User: The target is a peptidylprolyl isomerase from Mamiellales.

Target sequence: MTRRFGLKGGLAWLGALTFGVLSEQLKTRRETREAIENTEDVRREDLKTVELPSGVTYVEYTRGGGERVRKQYLCAAKLRARAVSAEEAEAYAYDTESAGREIVWSFGGKLGPPLCRGLEEGVAGMRQGGRRVVRVPARLAFGSDGADFPRGGKIDPDRDVEFDVTLTRVSVPPS

Starting nanobody, numbered sequentially: QVQLQESGGGLVQAGGSLRLSCAASGNISSDWAWGWYRQAPGKEREFVAAILWDGSTLYADSVKGRFTISRDNAKNTVYLQMNSLKPEDTAVYYCASGFDGYWGQGTQVTVSS

Structure prediction before any mutation:
């Protein structure tokens, strides 16, 4: 299986939007406005590392609003990824800002780099507008395969991965 | 707030079995993740087992084939069945649950040789 970025996830998202009705567009706009109104930055003294049952950890910098991400919801995010290093911060191997577009995917669907199981563990409790820095153990990141990204960035095999994720949109699937 | 309460710890001879339970109070979702960790005296807390939000399970290599994590969503409870216990399994076992990282207070497991 090629580890090329996101094409299947992007196509699924675009397909869902193509079949959306006007009422879903209005619902999405309302959900976005409510999330923005309820978004709040975490004060510096309140920043803390949260340890999840899976071994994923995160620090939350911005609390989002609206509904919590759930399976099959459509997500859009600003995302940066790099391998964790004990001595010094490594350069980001993947960055949506450099790509000029957000990453879009169906939550709980098929995943490929830069997305992984551990990132979804860290995102699962997020709400639209939230920002977290998520540290993912290698076994829940890219494991023994590592990852190669279209713009030349790379994460070597068996590395823990740090993700800086801002969840810019969360859309409830059409009923 | 969610509170976690562990039970089922105790003293057991090597080769024996124990079943740990962790019950959550409060309003929880069927897609919560659950996990078990353990900490022996003088050592760092280590991962034992987890059930992820999608129902898949993970195990530390040191416990694969001996321990089984399971959950009962109707009872808001996760279990750790520990078989073929060894003295090196002696530790305080902690339950973790949720998307915001709730933790129990721990239950002692002591495996005598």
């Amino acid at each position: 299986m090629t580890r090329r970025f996101g094409l299947k996830g992007g196509l699924a998202w675009l397909g869902a939007l193509t079949f959306g009705v006007l009422s879903e567009q209005l619902k999405t706009r309302r959900e976005t406005r409510e999330a923005i109104e309820n978004t709040e930055d975490v004060r510096r003294e309140d920043l803390k590392t949260v340890e999840l049952p899976s071994g994923v950890t995160y620090v939350e910098y911005t609390r989002g609003g609206g509904e919590r991400v759930r399976k099959q919801y459509l997500c859009a995010a600003k995302l940066r990824a790099r391998a964790v290093s004990a001595e010094e911060a490594e350069a980001y191997a993947y960055d949506t800002e450099s790509a000029g577009r957000e990453i879009v995917w169906s939550f709980g669907g098929k995943l490929g780099p830069p997305l992984c199981r551990g990132l979804e563990e860290g995102v699962a409790g997020m709400r639209q507008g939230g920002r977290r820095v998520v540290r993912v153990p290698a076994r829940l990141a890219f494991g023994s395969d590592g990852a190669d990204f279209p713009r030349g960035g790379k994460i070597d095999p068996d590395r823990d991965v740090e993700f800086d994720v801002t969840l810019t949109r969360v859309s409830v699937p059409p009923s | 707030q969610v509170q976690l309460q562990e039970s089922g710890g105790g003293l057991v001879q090597a080769g024996g079995s124990l079943r740990l339970s962790c019950a959550a109070s409060g309003n929880i979702s069927s897609d919560w993740a659950w996990g078990w960790y353990r900490q022996a005296p003088g050592k760092e807390r280590e991962f034992v087992a987890a059930i992820l939000w999608d129902g898949s399970t993970l195990y530390a290599d040191s416990v694969k084939g001996r321990f089984t994590i399971s959950r009962d969503n109707a009872k808001n409870t996760v279990y750790l069945q520990m078989n073929s216990l060894k003295p090196e399994d002696t530790a305080v076992y902690y339950c973790a649950s949720g998307f915001d990282g709730y933790w129990g207070q721990g239950t002692q497991v002591t495996v005598s040789s």

Advisor: All structures and binding effects here are computed predictions, not measurements.

User: In the first trial, is binding gained or reduced with S97D?

Advisor: Reduced, sharply, in the prediction. The binder's S97, in CDR3, only grazes target P53, and the variant cannot be placed reliably. A charge may be unwelcome beside this nonpolar proline.

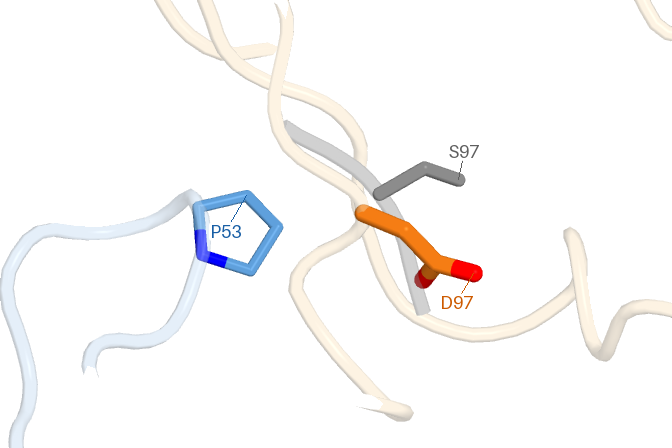
S97D overlaid on the starting pose near P53, with the old side chain gray, the new one orange and target residues blue. Throughout, dashed lines are the polar contacts of just the one model drawn; the description keeps to bonds found in a majority of the models.

User: Do D31Q, A33T and L58R together cost us any binding?

Advisor: Yes, predicted binding falls steeply. In CDR1, D31 pairs with target R68 and A33 rests on target P53, while L58 in CDR2 meets target L140. The variant has no dependable pose, and the loss cannot be assigned to one mutation.

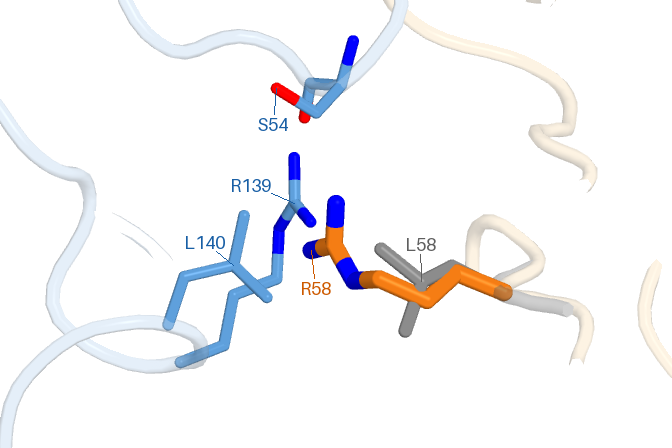
L58R overlaid on the starting pose, near target S54, R139 and L140.

User: I'm considering ordering S97R with G98N. Does it bind better or worse?

Advisor: Much worse, by prediction, with no clear docking position. Both original residues skim target P53, and G98 also skims target L52. This stretch of CDR3 may lack room for larger side chains.

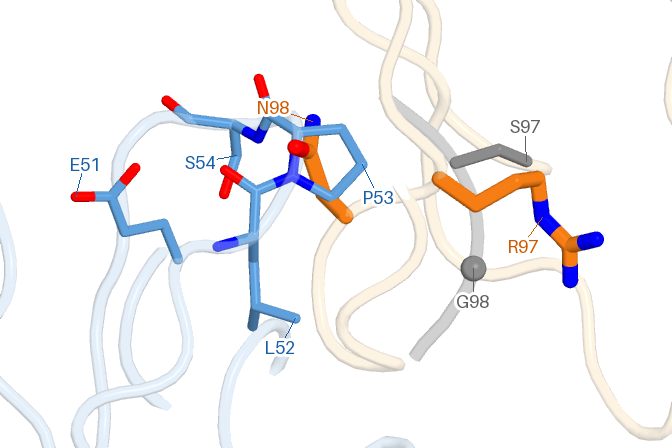
S97R and G98N overlaid on the starting pose, beside target E51 to S54.

User: What happens when the binder carries L52R, L58V and F99I?

Advisor: Binding probably deteriorates badly, and the pose becomes uncertain. Originally, L52 lies against target S54 and E121, and L58 against L140. F99 covers target R68, A124 and G125, with a backbone hydrogen bond to Y58. Disturbing three packing sites together may be too much.

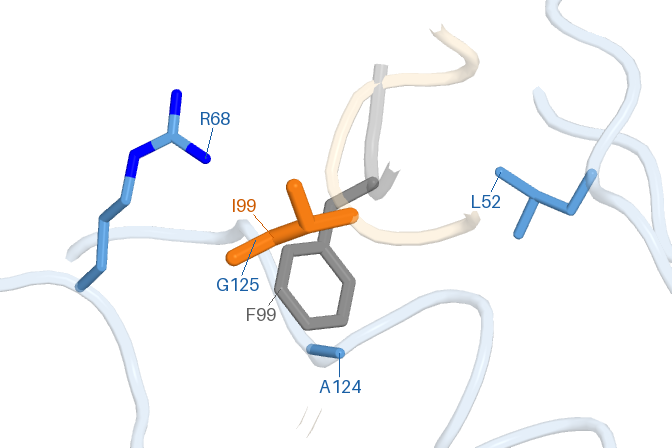
F99I with target L52, R68, A124 and G125.

User: Predict the consequence of S29D for target engagement.

Advisor: Probably much stronger engagement. In CDR1, S29 hardly reaches target R68 and R70, whereas aspartate forms salt bridges with both. A negative charge appears to suit this basic loop. This variant becomes the current lead.

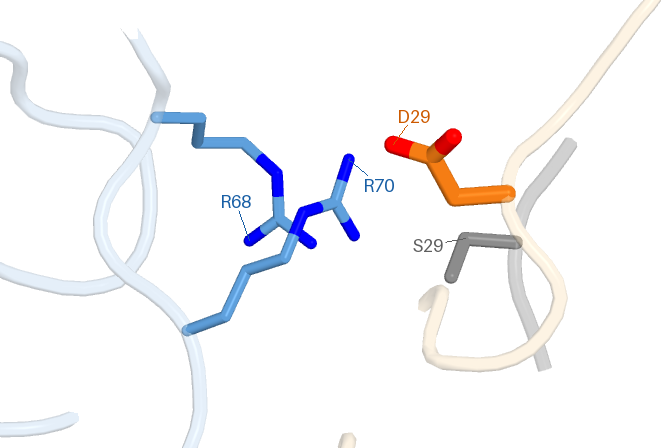
S29D with target R68 and R70.

User: Is binding gained or reduced with F99Y?

Advisor: Reduced, in the model. Tyrosine keeps the backbone hydrogen bond to target Y58 and the packing on A124 and G125, and adds R68. However, the binder's W53 loses target F107, which may outweigh that addition. The current lead keeps F99.

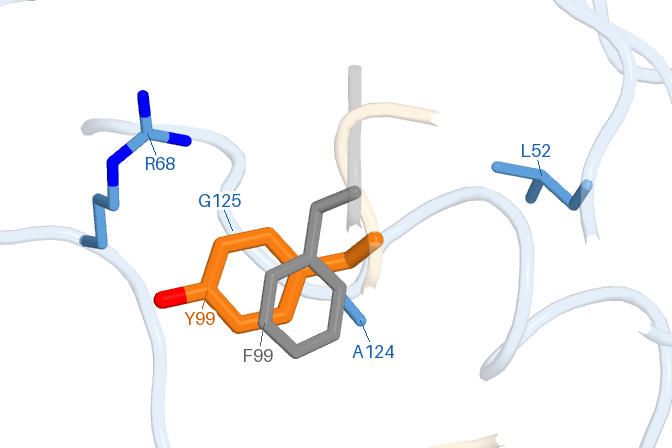
F99Y with target L52, R68, A124 and G125.

User: Does D31E cost us anything?

Advisor: Yes, binding is predicted to drop. In the current lead, D31 forms a salt bridge with target R70, but glutamate merely leans against it. The charge is the same, so the extra length probably misplaces the carboxylate. D31 stays.

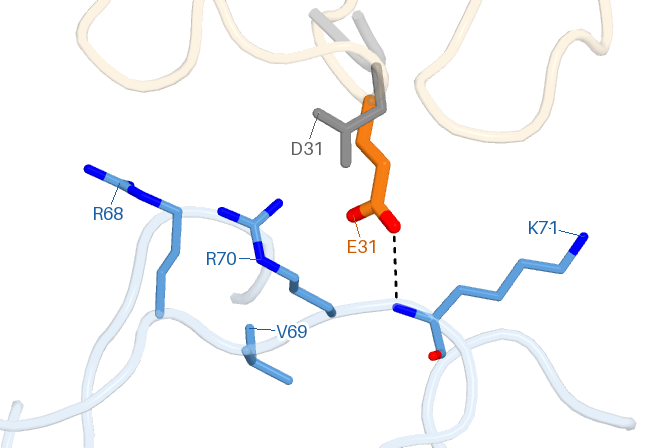
D31E beside target R68 to K71.

User: Would a variant with L52D, S56E and A96W bind better or worse than the current lead?

Advisor: Far worse, the prediction says, with no trustworthy pose. L52 sits against target S54 and E121, S56 hydrogen bonds to target R117, and A96 touches target P53. Aspartate could repel E121 and tryptophan could crowd P53, but neither is tested alone.

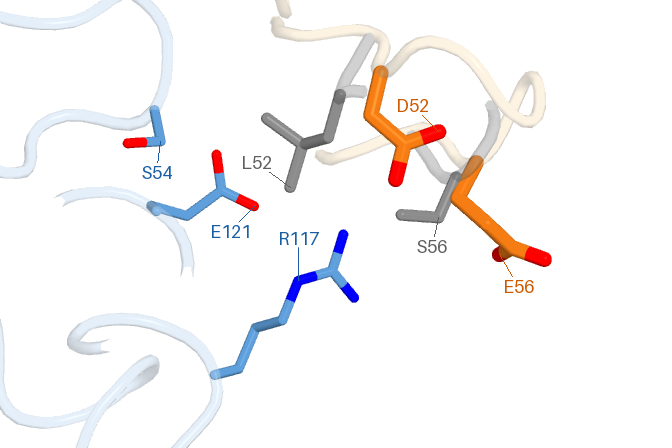
L52D and S56E overlaid on the lead's pose, near target S54, R117 and E121.

User: What happens with W34M, W53I and A96N?

Advisor: Binding probably improves. Position 34 only brushes target P53 either way. W53 packs against target K71, F107 and G108 and hydrogen bonds to E121. The smaller I53 contacts K71, F107 and E121, and its backbone hydrogen bonds to K71 and E121. N96 keeps alanine's contact with P53 and adds a hydrogen bond to the target's E51 backbone.

The new bonds may explain the gain, although the binder's Y37 loses its own to target P53 and G55. All three mutations enter the current lead, with no way to divide the credit.

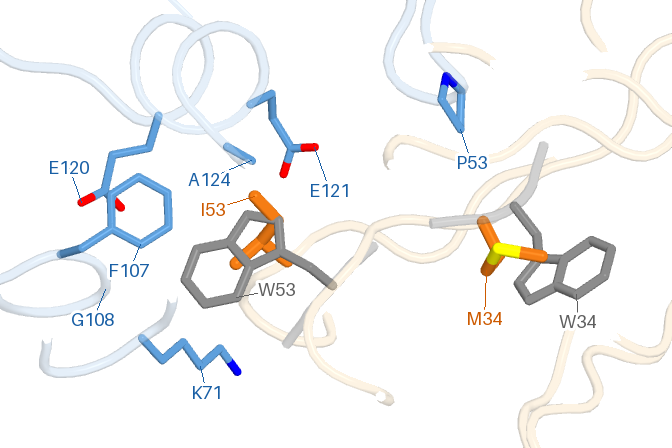
W53I and W34M with target P53, K71, F107, E121 and nearby residues.

User: Predict the consequence of I28T with F99Y.

Advisor: Probably stronger engagement. Position 28 has no lasting target contact before or after. F99 now touches only target R68, while tyrosine adds A124, G125 and the backbone hydrogen bond to Y58. The binder's Y37 also regains its bond to target G55, though D100 loses a salt bridge to target R132.

F99Y alone was unfavorable earlier, so either the changed surroundings or I28T may matter. Both mutations join the current lead.

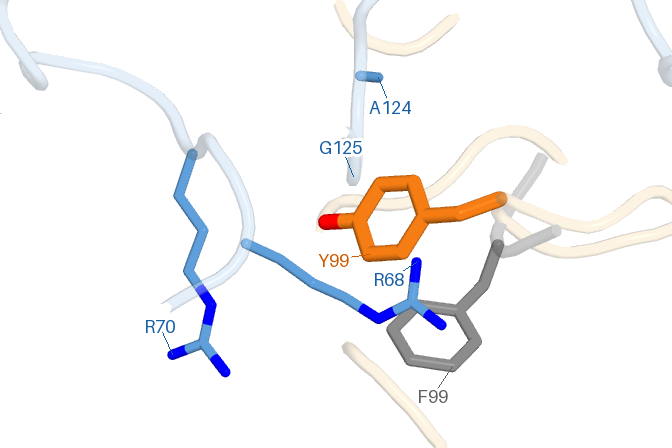
F99Y with target R68, R70, A124 and G125.

User: Is binding gained or reduced with D31K and G98I?

Advisor: Greatly reduced, computationally, leaving no reliable pose. D31 now lies at the edge of target K71, and G98 skims target L52 and P53. Lysine could be repelled by the basic loop, and isoleucine may not fit where glycine does.

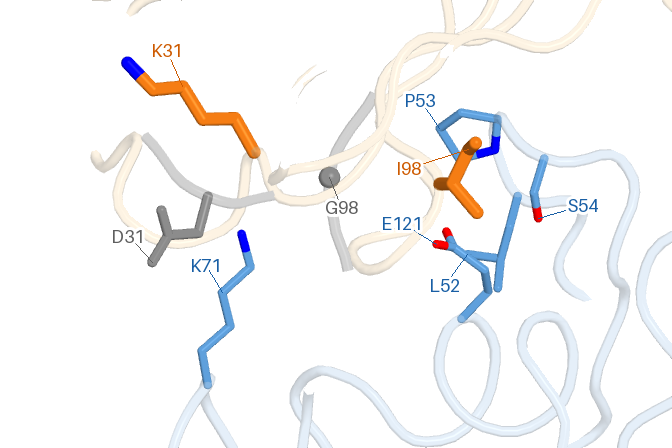
G98I and D31K overlaid on the lead's pose, near target L52, P53 and K71.

User: Does A33L cost us anything?

Advisor: No cost; predicted binding holds about level. Leucine extends alanine's contact with target P53 to L52 and A124, while the binder's A50 loses P53. More contact brings no clear benefit, and the current lead keeps A33.

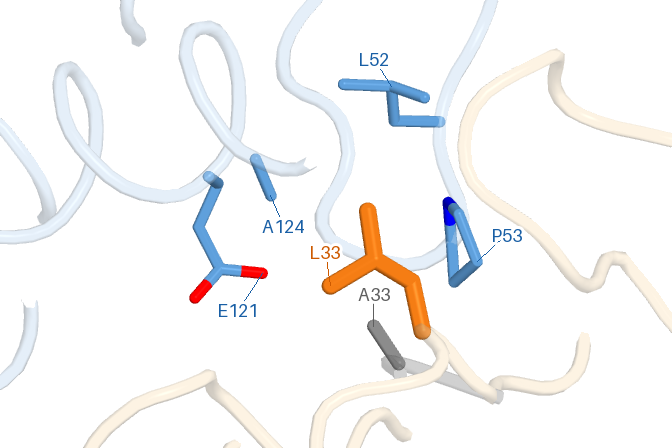
A33L with target L52, P53, E121 and A124.

User: Should I expect better or worse binding from D29Y, L52G and Y99A?

Advisor: Much worse; the model finds no convincing pose. These mutations remove D29's salt bridge to target R70, L52's packing on target S54 and E121, and the ring covering target R68, A124 and G125. Any of these losses could contribute.

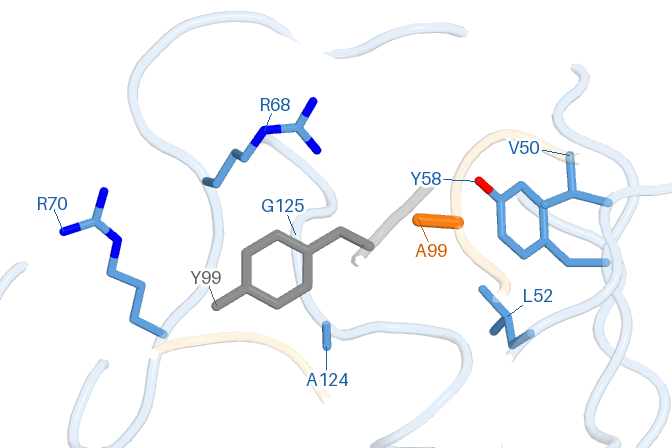
Y99A overlaid on the lead's pose, near target Y58, R68, A124 and G125.

User: What happens with I53W, N96A and Y99F?

Advisor: Binding probably deteriorates severely. Restoring these starting residues removes hydrogen bonds at each position: from 53 to target K71 and E121, from 96 to E51, and from 99 to Y58. Tryptophan lies against target K71, G108 and R117, and the binder's S56 loses its bond to R117.

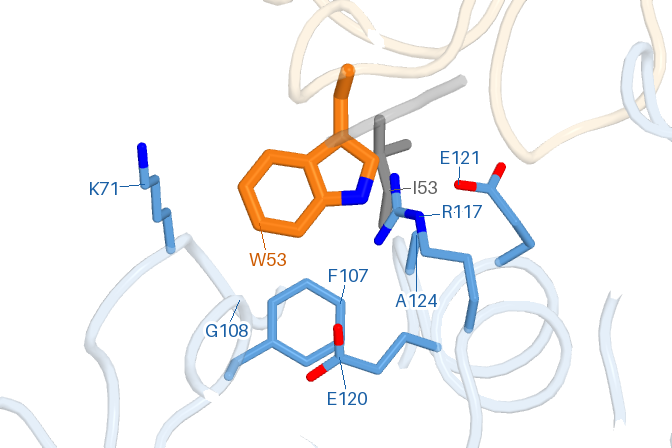
I53W with target K71, F107, G108, R117 and E121.

User: Predict the consequence of just N96A and Y99F.

Advisor: Probably far weaker engagement, even with I53 retained. A96 still touches target P53 but cannot bond to E51, and F99 keeps only target R68. The pair evidently matters in this background, though their separate shares are unknown.

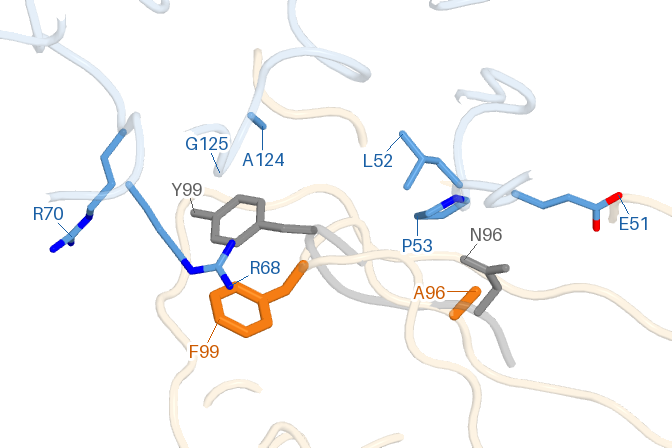
Y99F and N96A with target E51, P53, R68, A124 and G125.

User: Is binding gained or reduced with L52F and I53F?

Advisor: Reduced, as modeled. F52 keeps target S54 and E121 and adds R117. F53 touches target K71 and G108, giving up isoleucine's backbone hydrogen bonds and its packing on F107, E120, E121 and A124. Y99 also loses its bond to target Y58. Two rings may be too bulky for CDR2 to sit closely.

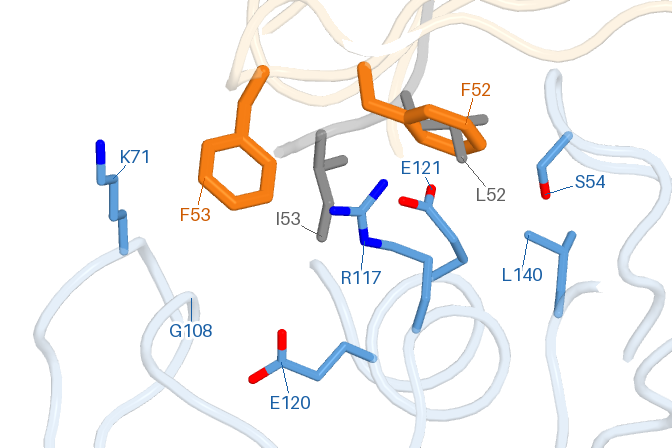
L52F and I53F with target S54, K71, G108, R117 and E121.

User: Do L58F and Y99E cost us anything?

Advisor: Yes, a large loss is predicted. F58 meets target R139 and L140 just as leucine does. E99 forms salt bridges with target R68 and R70 but loses the bond to Y58, while the binder's L52 and I53 lose contacts too. Charge pairing may be a poor substitute for the ring, although L58F could share the blame.

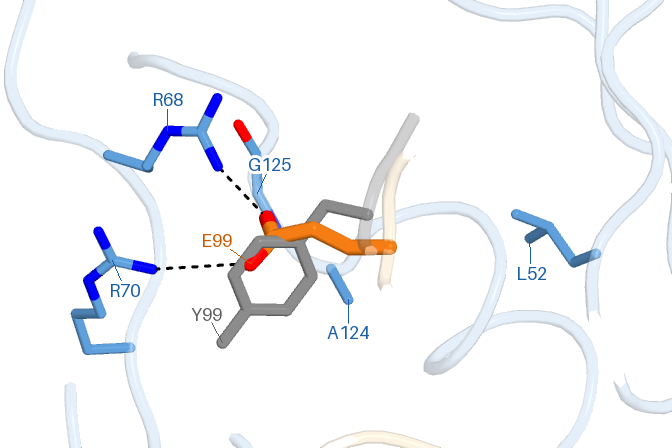
Y99E with target L52, R68, R70, A124 and G125.

User: Would G35N with Y99T bind better or worse than the current lead?

Advisor: Far worse, by prediction, with no settled pose. G35 lies just within reach of target P53, where asparagine may be cramped. Threonine is probably too short to span target R68, A124 and G125 as tyrosine does.

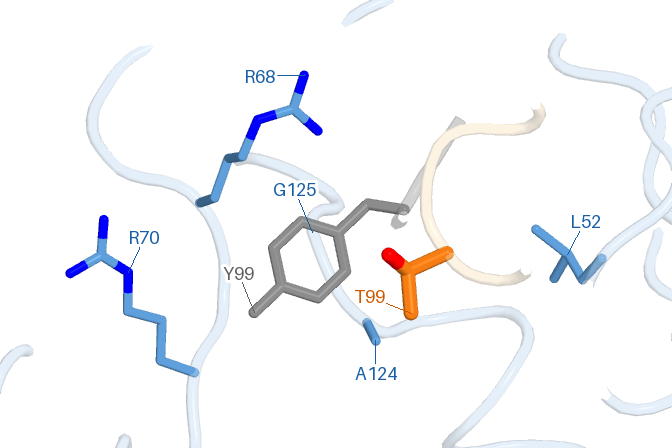
Y99T overlaid on the lead's pose, near target R68, A124 and G125.

User: Which design is best overall, and what does this target want?

Advisor: The best carries I28T, S29D, W34M, W53I, A96N and F99Y, and is predicted to bind far better than the start.

Final sequence: QVQLQESGGGLVQAGGSLRLSCAASGNTDSDWAMGWYRQAPGKEREFVAAILIDGSTLYADSVKGRFTISRDNAKNTVYLQMNSLKPEDTAVYYCNSGYDGYWGQGTQVTVSS

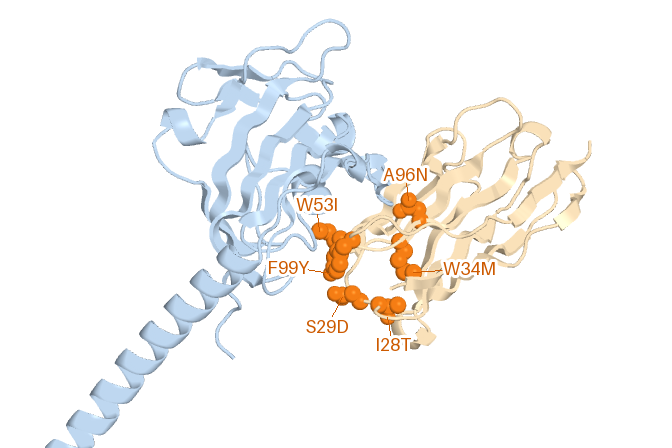
The final complex, with the target pale blue, the binder pale orange and changed side chains as orange spheres.

The predictions favor aspartate at binder position 29, facing the target's basic R68 and R70 loop; this is the only gain traced to a single mutation. In combination, they favor compact, hydrophobic I53 against target F107 and E121, N96 bonding to the target's E51 backbone, and aromatic Y99 across target R68, A124 and G125.

Supporting these, the binder's L52 and L58 supply hydrophobic packing, D54 and S56 engage target R117, and D100 pairs with target R68. The framework contributes too, with Y37 against target P53 and R45 paired with target E51.

The predictions disfavor lengthening D31 and placing aspartate at 97. Evidence from combined mutations also argues against rings at 53, nonaromatic residues at 99, and enlarging G35, S97 or G98 beside target P53, where leucine at 33 is tolerated but offers no clear gain.